User: The target is a YlxR family protein from a Deltaproteobacteria bacterium: MSKSLQLRTCLGCGQRAPQPELVRLAAMPDGAIAADWRHRQPGRGGYLHQERSCWERFAARKGPVRSLQRSMSRAERQLLVARLRADSEL

The starting binder is a nanobody: QVQLQESGGGLVQAGGSLRLSCAASGRTDILYAMGWFRKAPGKEREFVAAIDLNEDDTYYADSVKGRFAFSRDNAKNTVYLQMNSLKPEDTAVYYCVAKRPGKGDISDPESYHYWGQGTQVTVSS

Predicted starting complex, target first:
């Protein structure tokens, strides 16, 4: 497979998907978790489908996010998802 | 939101060349890919070319490989389509397109979230 597609696990639905289907989540310089649209932030990231069902599943959880090497409270997840939703609507 | 503005269309004789330009503005940081589709009367929208903005990989429809060349100017958020050896079959409205991360192949018109107004390319014999 030339230009092999990297598979990543969605933090919402738990399914593996090609990386272009997913939004990368990473720690920003200020420490907040946000979308890394251009894959500019170093290190491993989390990945999430830009779909309501995946946003809702992710936002309903709390605790560790292993790919991001930190915990995220439900409130933090809800704020992140709200920003992702706003970005997709604008 | 993302706005796309095409330019460079026109009338050209077969065998000639045109260069299309597309300037992107707005939230261009959310884009995964930019490209070109074309629509001729009586035909479905046809994939022409695209670029993966993160990997800088370019993709072409078989019907244009070797004749069309995609390029970009990152400083201006602009992509170009150099069209050489034009044929009457290339006559169409050419649309600049862009997409965020999402499902769908890079050649699938339904996967693209943003569309320009289109620029007419007419190739006469």
């Amino acid at each position: 497979m030339s230009k092999s597609l990297q598979l990543r696990t969605c933090l919402g639905c738990g399914q593996r998907a090609p990386q272009p289907e997913l939004v990368r989540l990473a720690a920003m310089p200020d420490g907040a978790i946000a979308a890394d649209w251009r894959h500019r932030q170093p290190g491993r990231g989390g990945y999430l489908h830009q779909e309501r069902s995946c946003w809702e599943r992710f936002a309903a959880r709390k605790g560790p996010v292993r790919s991001l090497q930190r915990s995220m409270s439900r409130a933090e997840r809800q704020l992140l998802v709200a920003r992702l939703r706003a970005d997709s609507e604008l | 939101q993302v706005q796309l503005q095409e330019s460079g269309g026109g009338l050209v004789q077969a065998g000639g060349s045109l260069r299309l330009s597309c300037a992107a503005s707005g939230r261009t940081d959310i884009l995964y890919a930019m490209g070109w589709f074309r629509k001729a009367p009586g035909k479905e929208r046809e994939f022409v070319a695209a670029i993966d903005l993160n990997e800088d990989d370019t993709y072409y429809a078989d019907s244009v490989k070797g004749r069309f060349a995609f390029s970009r100017d990152n400083a201006k958020n602009t992509v170009y389509l150099q069209m050489n050896s034009l044929k009457p079959e290339d006559t169409a409205v050419y649309y600049c397109v862009a997409k965020r991360p999402g499902k769908g192949d890079i050649s699938d018109p339904e996967s693209y979230h943003y569309w320009g107004q289109g620029t007419q390319v007419t190739v006469s014999s």

Where do they meet?

Reply: With each chain numbered sequentially, the nanobody's CDR1 lies by target Trp37, Arg38 and Asp87, and CDR2 reaches target Lys3 and Arg38. CDR3 covers target Pro20, Glu21, Val23 and Glu51. All structures and binding effects here are computed from modelled interfaces, not measured.

User: What does Tyr32→Leu/Pro101→Phe do to the binder? Tyr32 in CDR1 rests on target Pro20, and Pro101 in CDR3 on target Val23 and Trp37.

Reply: Predicted binding is weaker than for the starting design. No reliable pose emerges, so although both swaps reshape nonpolar contacts, neither can be singled out.

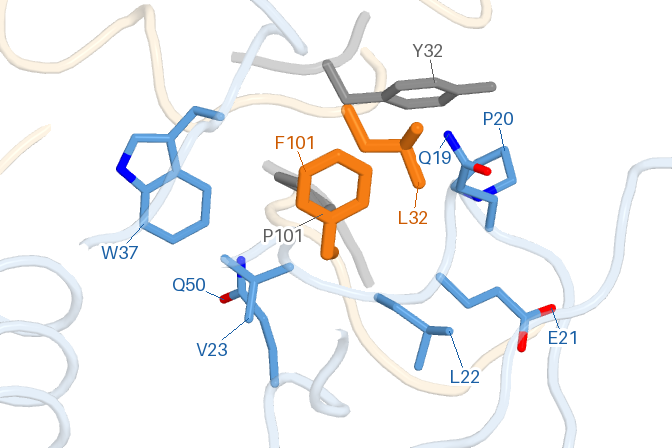
Tyr32→Leu/Pro101→Phe near target Pro20, Val23 and Trp37, with old side chains gray, new ones orange and target residues blue. These views use one predicted model apiece and draw its polar contacts as dashes; the text follows the consensus of the predictions, so the two can differ.

User: And Asp57→Glu/Arg100→Asn? Asp57 in CDR2 forms a salt bridge with target Lys3, while Arg100 in CDR3 touches target Ser88.

Reply: The predicted effect is negative. The binder's placement becomes uncertain, leaving no contacts to explain why.

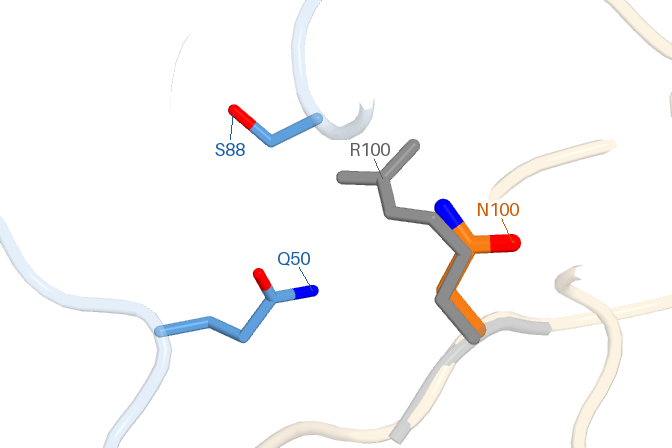
Arg100→Asn near target Gln50 and Ser88.

User: What about Thr28→Ile/Asn54→His? The backbone of Thr28 in CDR1 hydrogen-bonds to target Arg38, which Asn54 in CDR2 also touches.

Reply: This pair is predicted to impair binding, and it yields no dependable pose. Larger side chains may crowd the target's Arg38, though that is a guess.

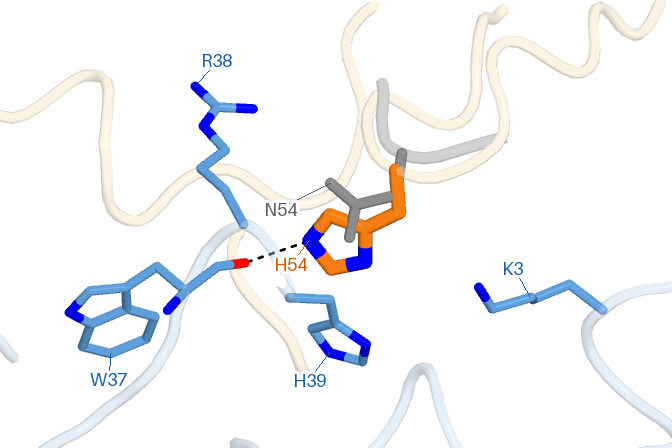
Asn54→His near target Trp37, Arg38 and His39.

User: In CDR1, Arg27 makes a salt bridge with target Asp87, and Leu31's backbone hydrogen-bonds to target Arg38. How does Arg27→Tyr/Leu31→Asp fare?

Reply: Predicted affinity decreases, with no settled binding position. Tyrosine cannot supply a salt bridge, which may matter, but the new aspartate could also be responsible.

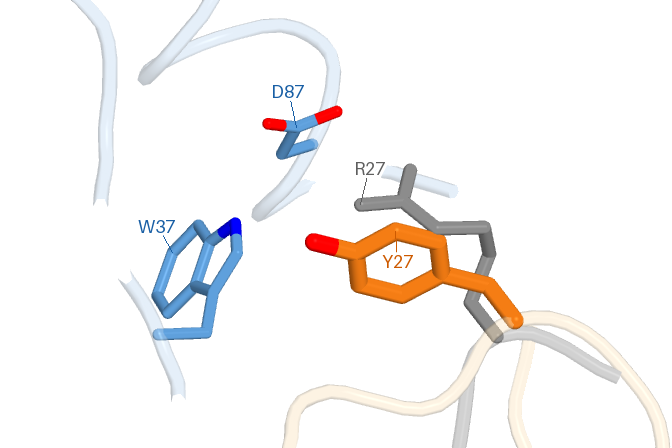
Arg27→Tyr laid onto the earlier design's pose, near target Trp37 and Asp87.

User: Take Lys103→Val alone. This CDR3 lysine lies against target Glu21 and pairs with the charge of target Glu51.

Reply: The swap is predicted to impair binding. There is no trustworthy pose, but a short, neutral side chain plausibly lacks the reach and charge to engage those glutamates.

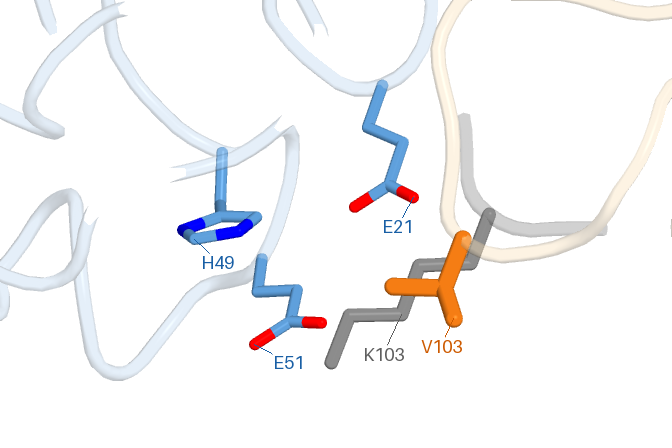
Lys103→Val near target Glu21, His49 and Glu51.

User: How about Asp29→Asn/Gly102→Tyr? Both use their backbones for hydrogen bonds: Asp29 in CDR1 to target Arg38, Gly102 in CDR3 to the backbone of target Pro20.

Reply: Predicted binding weakens, and the pose is unresolved. A bulky ring may not fit where backbones meet so closely, though the swaps cannot be separated here.

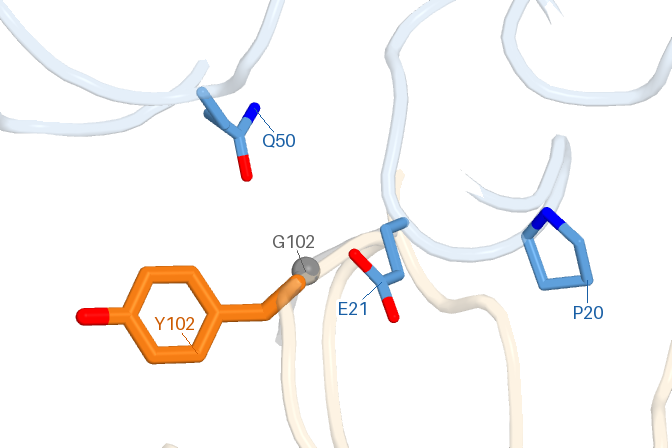
Gly102→Tyr near target Pro20, Glu21 and Gln50.

User: Asp108 and Glu110 in CDR3 have no consistent contact with the target. What happens with Asp108→Ser/Glu110→Ser?

Reply: The predicted effect is negative, without a convincing pose. Direct contacts do not explain this; loop shape or overall charge might. The starting design remains the best design so far.

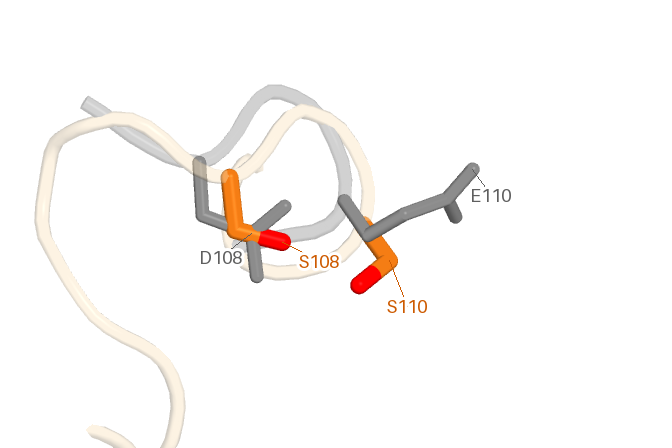
Asp108→Ser/Glu110→Ser, with no target residue close enough to be drawn.

User: What about Lys103→Arg, replacing the lysine that touches target Glu21 and bridges to target Glu51?

Reply: Predicted affinity increases, making this the best design so far. Arg103 forms salt bridges with both glutamates and leans on target His49. Its broad, positive guanidinium group probably spans this acidic patch better than lysine's tip, which also fits the valine result.

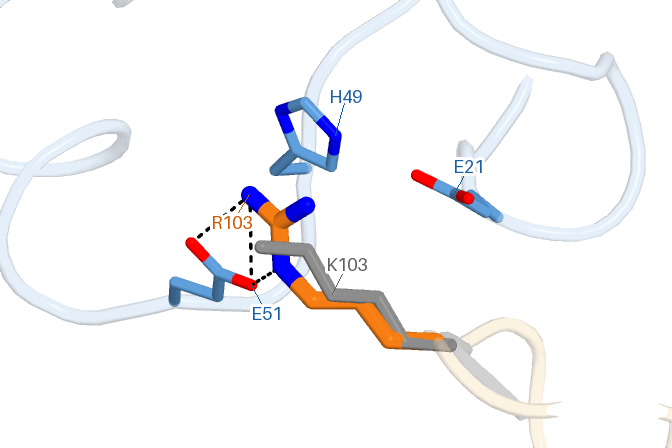
Lys103→Arg near target Glu21, His49 and Glu51.

User: With Arg103 kept, what does Ile30→Leu/Gly102→Lys do? Ile30 in CDR1 sits against target Trp37, and Gly102 has its backbone bond to target Pro20.

Reply: Predicted binding is weaker. Leu30 touches target Trp37 and Asp87, but Lys102 loses the backbone bond and only grazes the target. Binder Arg103 also loses its bridge to target Glu21, and binder Asp29 its bond to target Arg38. A side chain at 102 may displace the loop, though neither swap is isolated.

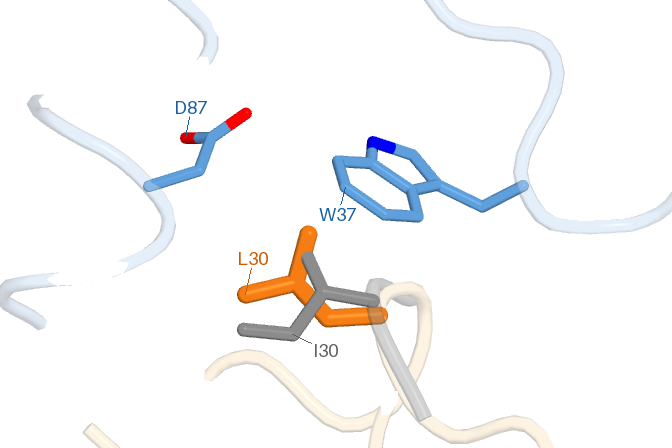
Ile30→Leu near target Trp37 and Asp87.

User: And Ile30→Arg/Tyr32→Ala? These CDR1 residues contact target Trp37 and Pro20, respectively.

Reply: Predicted binding is much stronger, and this becomes the best design so far. Arg30 keeps the contact with target Trp37 and adds a salt bridge to target Asp87, while Ala32 still touches target Pro20. The pose shifts, bringing binder Asp52, Asn54 and Glu55 to target Pro20, His39 and Gln19, respectively, although binder Arg103 gives up its bridge to target Glu21. The new charge pair and the room left by tyrosine may both contribute.

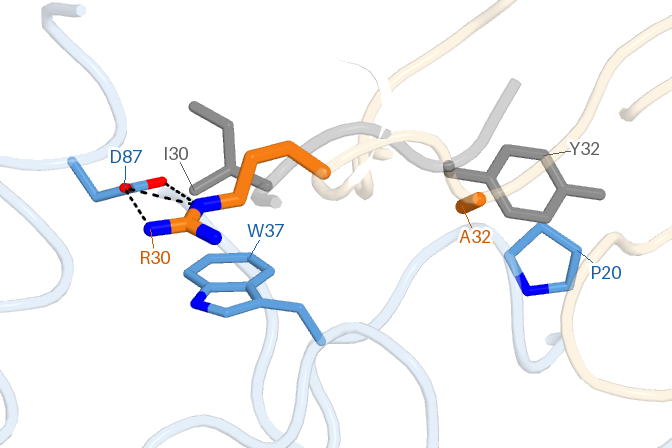
Ile30→Arg/Tyr32→Ala near target Pro20, Trp37 and Asp87.

User: From that design, what about Arg30→Asn/Pro101→Glu? Arg30 engages target Trp37 and Asp87, and Pro101 now nestles against target Leu22 and Val23.

Reply: Predicted affinity decreases sharply, and no reliable pose remains. Asparagine cannot make the salt bridge, and glutamate brings charge to a nonpolar patch, so either could be costly.

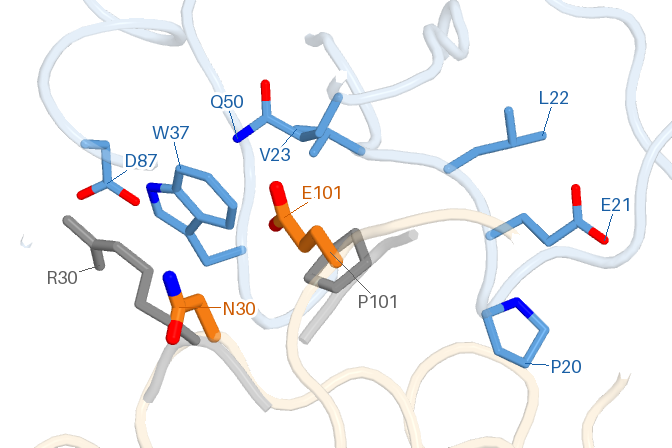
Arg30→Asn/Pro101→Glu laid onto the earlier design's pose, near target Leu22, Val23, Trp37 and Asp87.

User: What does Arg30→Glu do by itself to that position beside target Trp37 and Asp87?

Reply: Its predicted effect is negative. Glu30 still lies against the tryptophan but puts a negative charge near the aspartate, and CDR2's hydrogen bonds rearrange. Attraction probably turns into repulsion, suggesting that Arg30's charge matters.

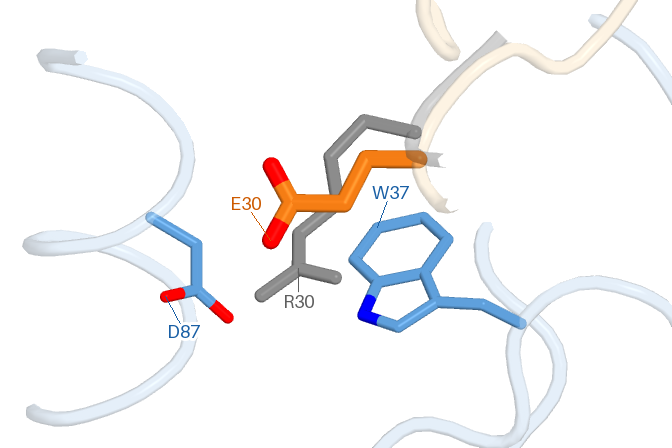
Arg30→Glu near target Trp37 and Asp87.

User: How about Tyr59→Lys/Arg100→Asn? Tyr59 in CDR2 rests on target Lys3 and Leu5. Arg100 now makes a salt bridge and a hydrogen bond with target Asp87.

Reply: Predicted binding is about the same, so the swaps are not kept. Lys59 merely brushes target Ser2, and Asn100 target Pro20. The lost contacts seem dispensable, perhaps because binder Arg30 also pairs with target Asp87.

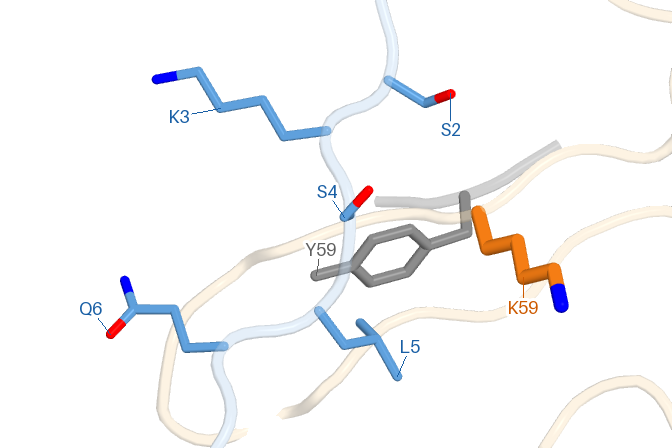
Tyr59→Lys near target Ser2, Lys3 and Leu5.

User: And Glu55→Phe/Tyr59→Leu in CDR2? Glu55 hydrogen-bonds to target Gln19, while Tyr59 lies on target Lys3 and Leu5.

Reply: Predicted affinity hardly changes, and the best design so far stands. Phe55 meets target Gln19 and His39, and Leu59 the target's N-terminus. Hydrogen bonds to target Arg38 appear, while binder Asp57 loses its salt bridge to target Lys3. Gains and losses may cancel.

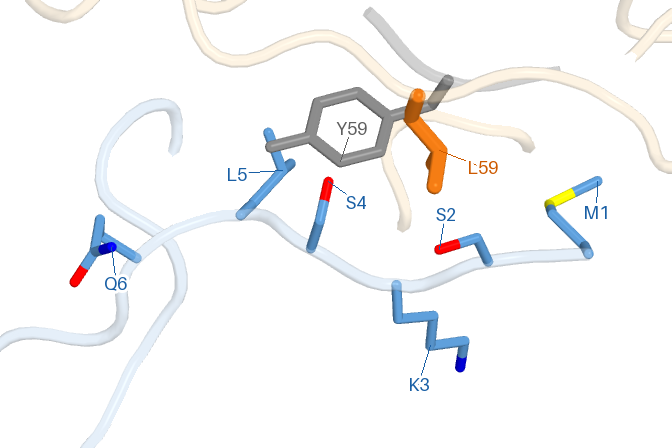
Tyr59→Leu near target Met1, Ser2, Lys3 and Leu5.

User: In CDR3, Pro101 contacts target Leu22 and Val23, and Gly104 just skims target Glu21. What of Pro101→Asp/Gly104→Ser?

Reply: The predicted effect is strongly negative, with no credible pose. As with glutamate at 101, an acid may suit the nonpolar patch poorly, though serine could also disturb the loop.

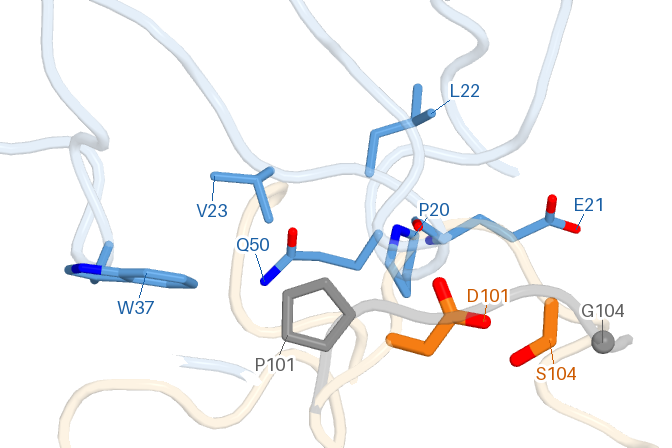
Pro101→Asp/Gly104→Ser laid onto the earlier design's pose, near target Glu21, Leu22 and Val23.

User: What about Asp29→Asn/Asp57→Glu? Asp29 now only grazes target Trp37 and Arg38, and Asp57 bridges to target Lys3.

Reply: Together they are predicted to improve binding, giving a new best design so far. Asn29 remains a light contact, and Glu57 keeps the salt bridge. Binder Thr28, Leu53 and Asn54 gain contacts with target Arg38, while hydrogen bonds from binder Asn54 to target His39 and binder Glu55 to target Gln19 disappear. Similar shifts occur in designs with no gain, so the contacts do not settle the cause. Each swap appeared earlier in a losing pair, so context seems to matter.

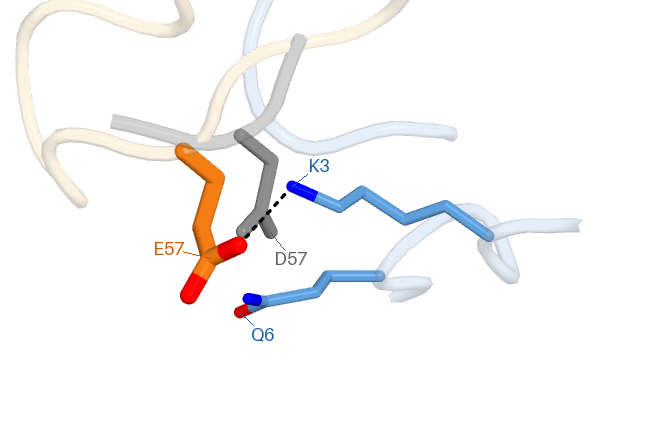
Asp57→Glu near target Lys3 and Gln6.

User: Building on that, what does Pro101→Leu do? The proline now sits against target Leu22, Val23 and Trp37.

Reply: Predicted binding is far weaker, and the binder has no dependable placement. Leucine is nonpolar too, so hydrophobicity alone seems insufficient. Proline's compact ring probably fits the patch while constraining the loop's backbone.

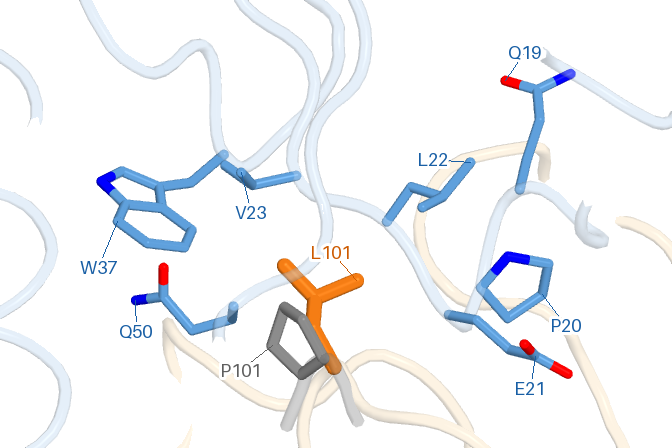
Pro101→Leu near target Leu22, Val23 and Trp37.

User: And Arg100→Lys/Pro101→Arg? Arg100 by now only brushes target Pro20, while Pro101 occupies that same nonpolar patch.

Reply: Predicted affinity decreases greatly. Lys100 makes only faint contacts. Arg101 reaches target Leu22, Val23 and Gln50 and hydrogen-bonds to target Trp37's backbone, but binder Thr28, Leu53 and Asn54 lose contacts with target Arg38. Given the leucine result, losing proline is the likelier cause.

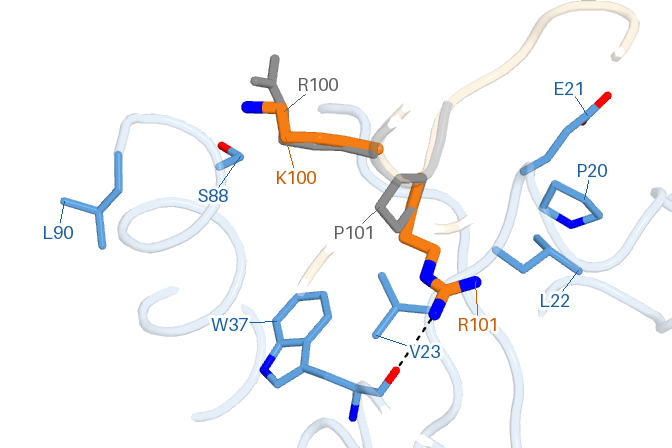
Arg100→Lys/Pro101→Arg near target Pro20, Leu22, Val23 and Trp37.

User: How does Glu57→Trp/Pro101→Phe fare? Glu57 pairs with target Lys3, and Pro101 touches target Leu22, Val23 and Trp37.

Reply: This design is predicted to impair binding. Trp57 lies against target Lys3 without a salt bridge. Phe101 covers the nonpolar patch and target Pro20, yet the same contacts with target Arg38 are lost. The larger ring may shift the binder, though the lost charge pair could also contribute.

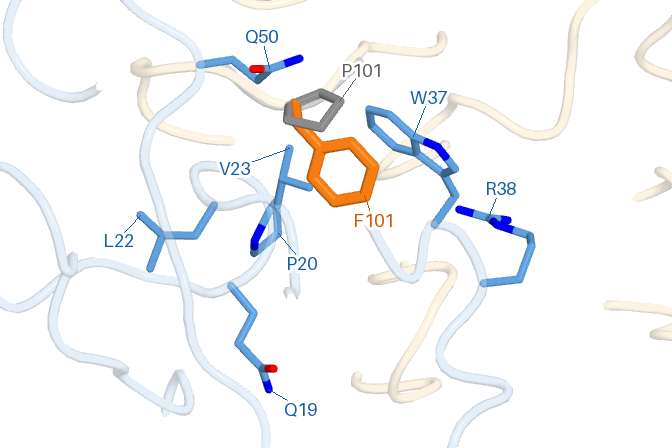
Pro101→Phe near target Pro20, Leu22, Val23 and Trp37.

User: Which design is best overall?

Reply: The one carrying Asp29→Asn/Ile30→Arg/Tyr32→Ala/Asp57→Glu/Lys103→Arg. Its modelled interface is confident, and its predicted binding is far stronger than at the start.

Its sequence is: QVQLQESGGGLVQAGGSLRLSCAASGRTNRLAAMGWFRKAPGKEREFVAAIDLNEDETYYADSVKGRFAFSRDNAKNTVYLQMNSLKPEDTAVYYCVAKRPGRGDISDPESYHYWGQGTQVTVSS

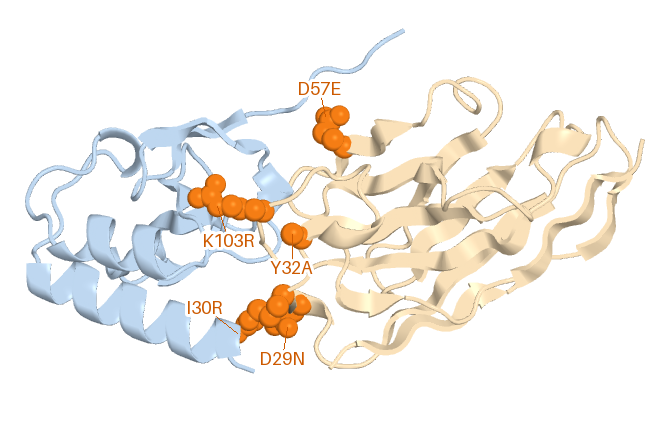
The whole final complex, with the target pale blue, the binder pale orange and side chains that differ from the start as orange spheres.

User: So what does this target want from a binder?

Reply: The predictions favor long, positive side chains at its acidic spots: binder Arg103 by target Glu21, His49 and Glu51, and binder Arg30 across target Trp37 to Asp87, which binder Arg27 also reaches. They favor proline at 101 against target Leu22, Val23 and Trp37, since every design replacing it fares worse.

With less direct evidence, they favor glycines at binder 102 and 104, whose backbones bond to target Glu21, and a small residue at 32 beside target Pro20. The best design also has an acid at 57 facing target Lys3, and binder Thr28, Leu53 and Asn54 around target Arg38. Binder positions 55, 59 and 100 look more tolerant.

The predictions argue against negative charge at binder 30, a short neutral side chain at 103, and trading away Pro101, even for a residue that touches more of the target.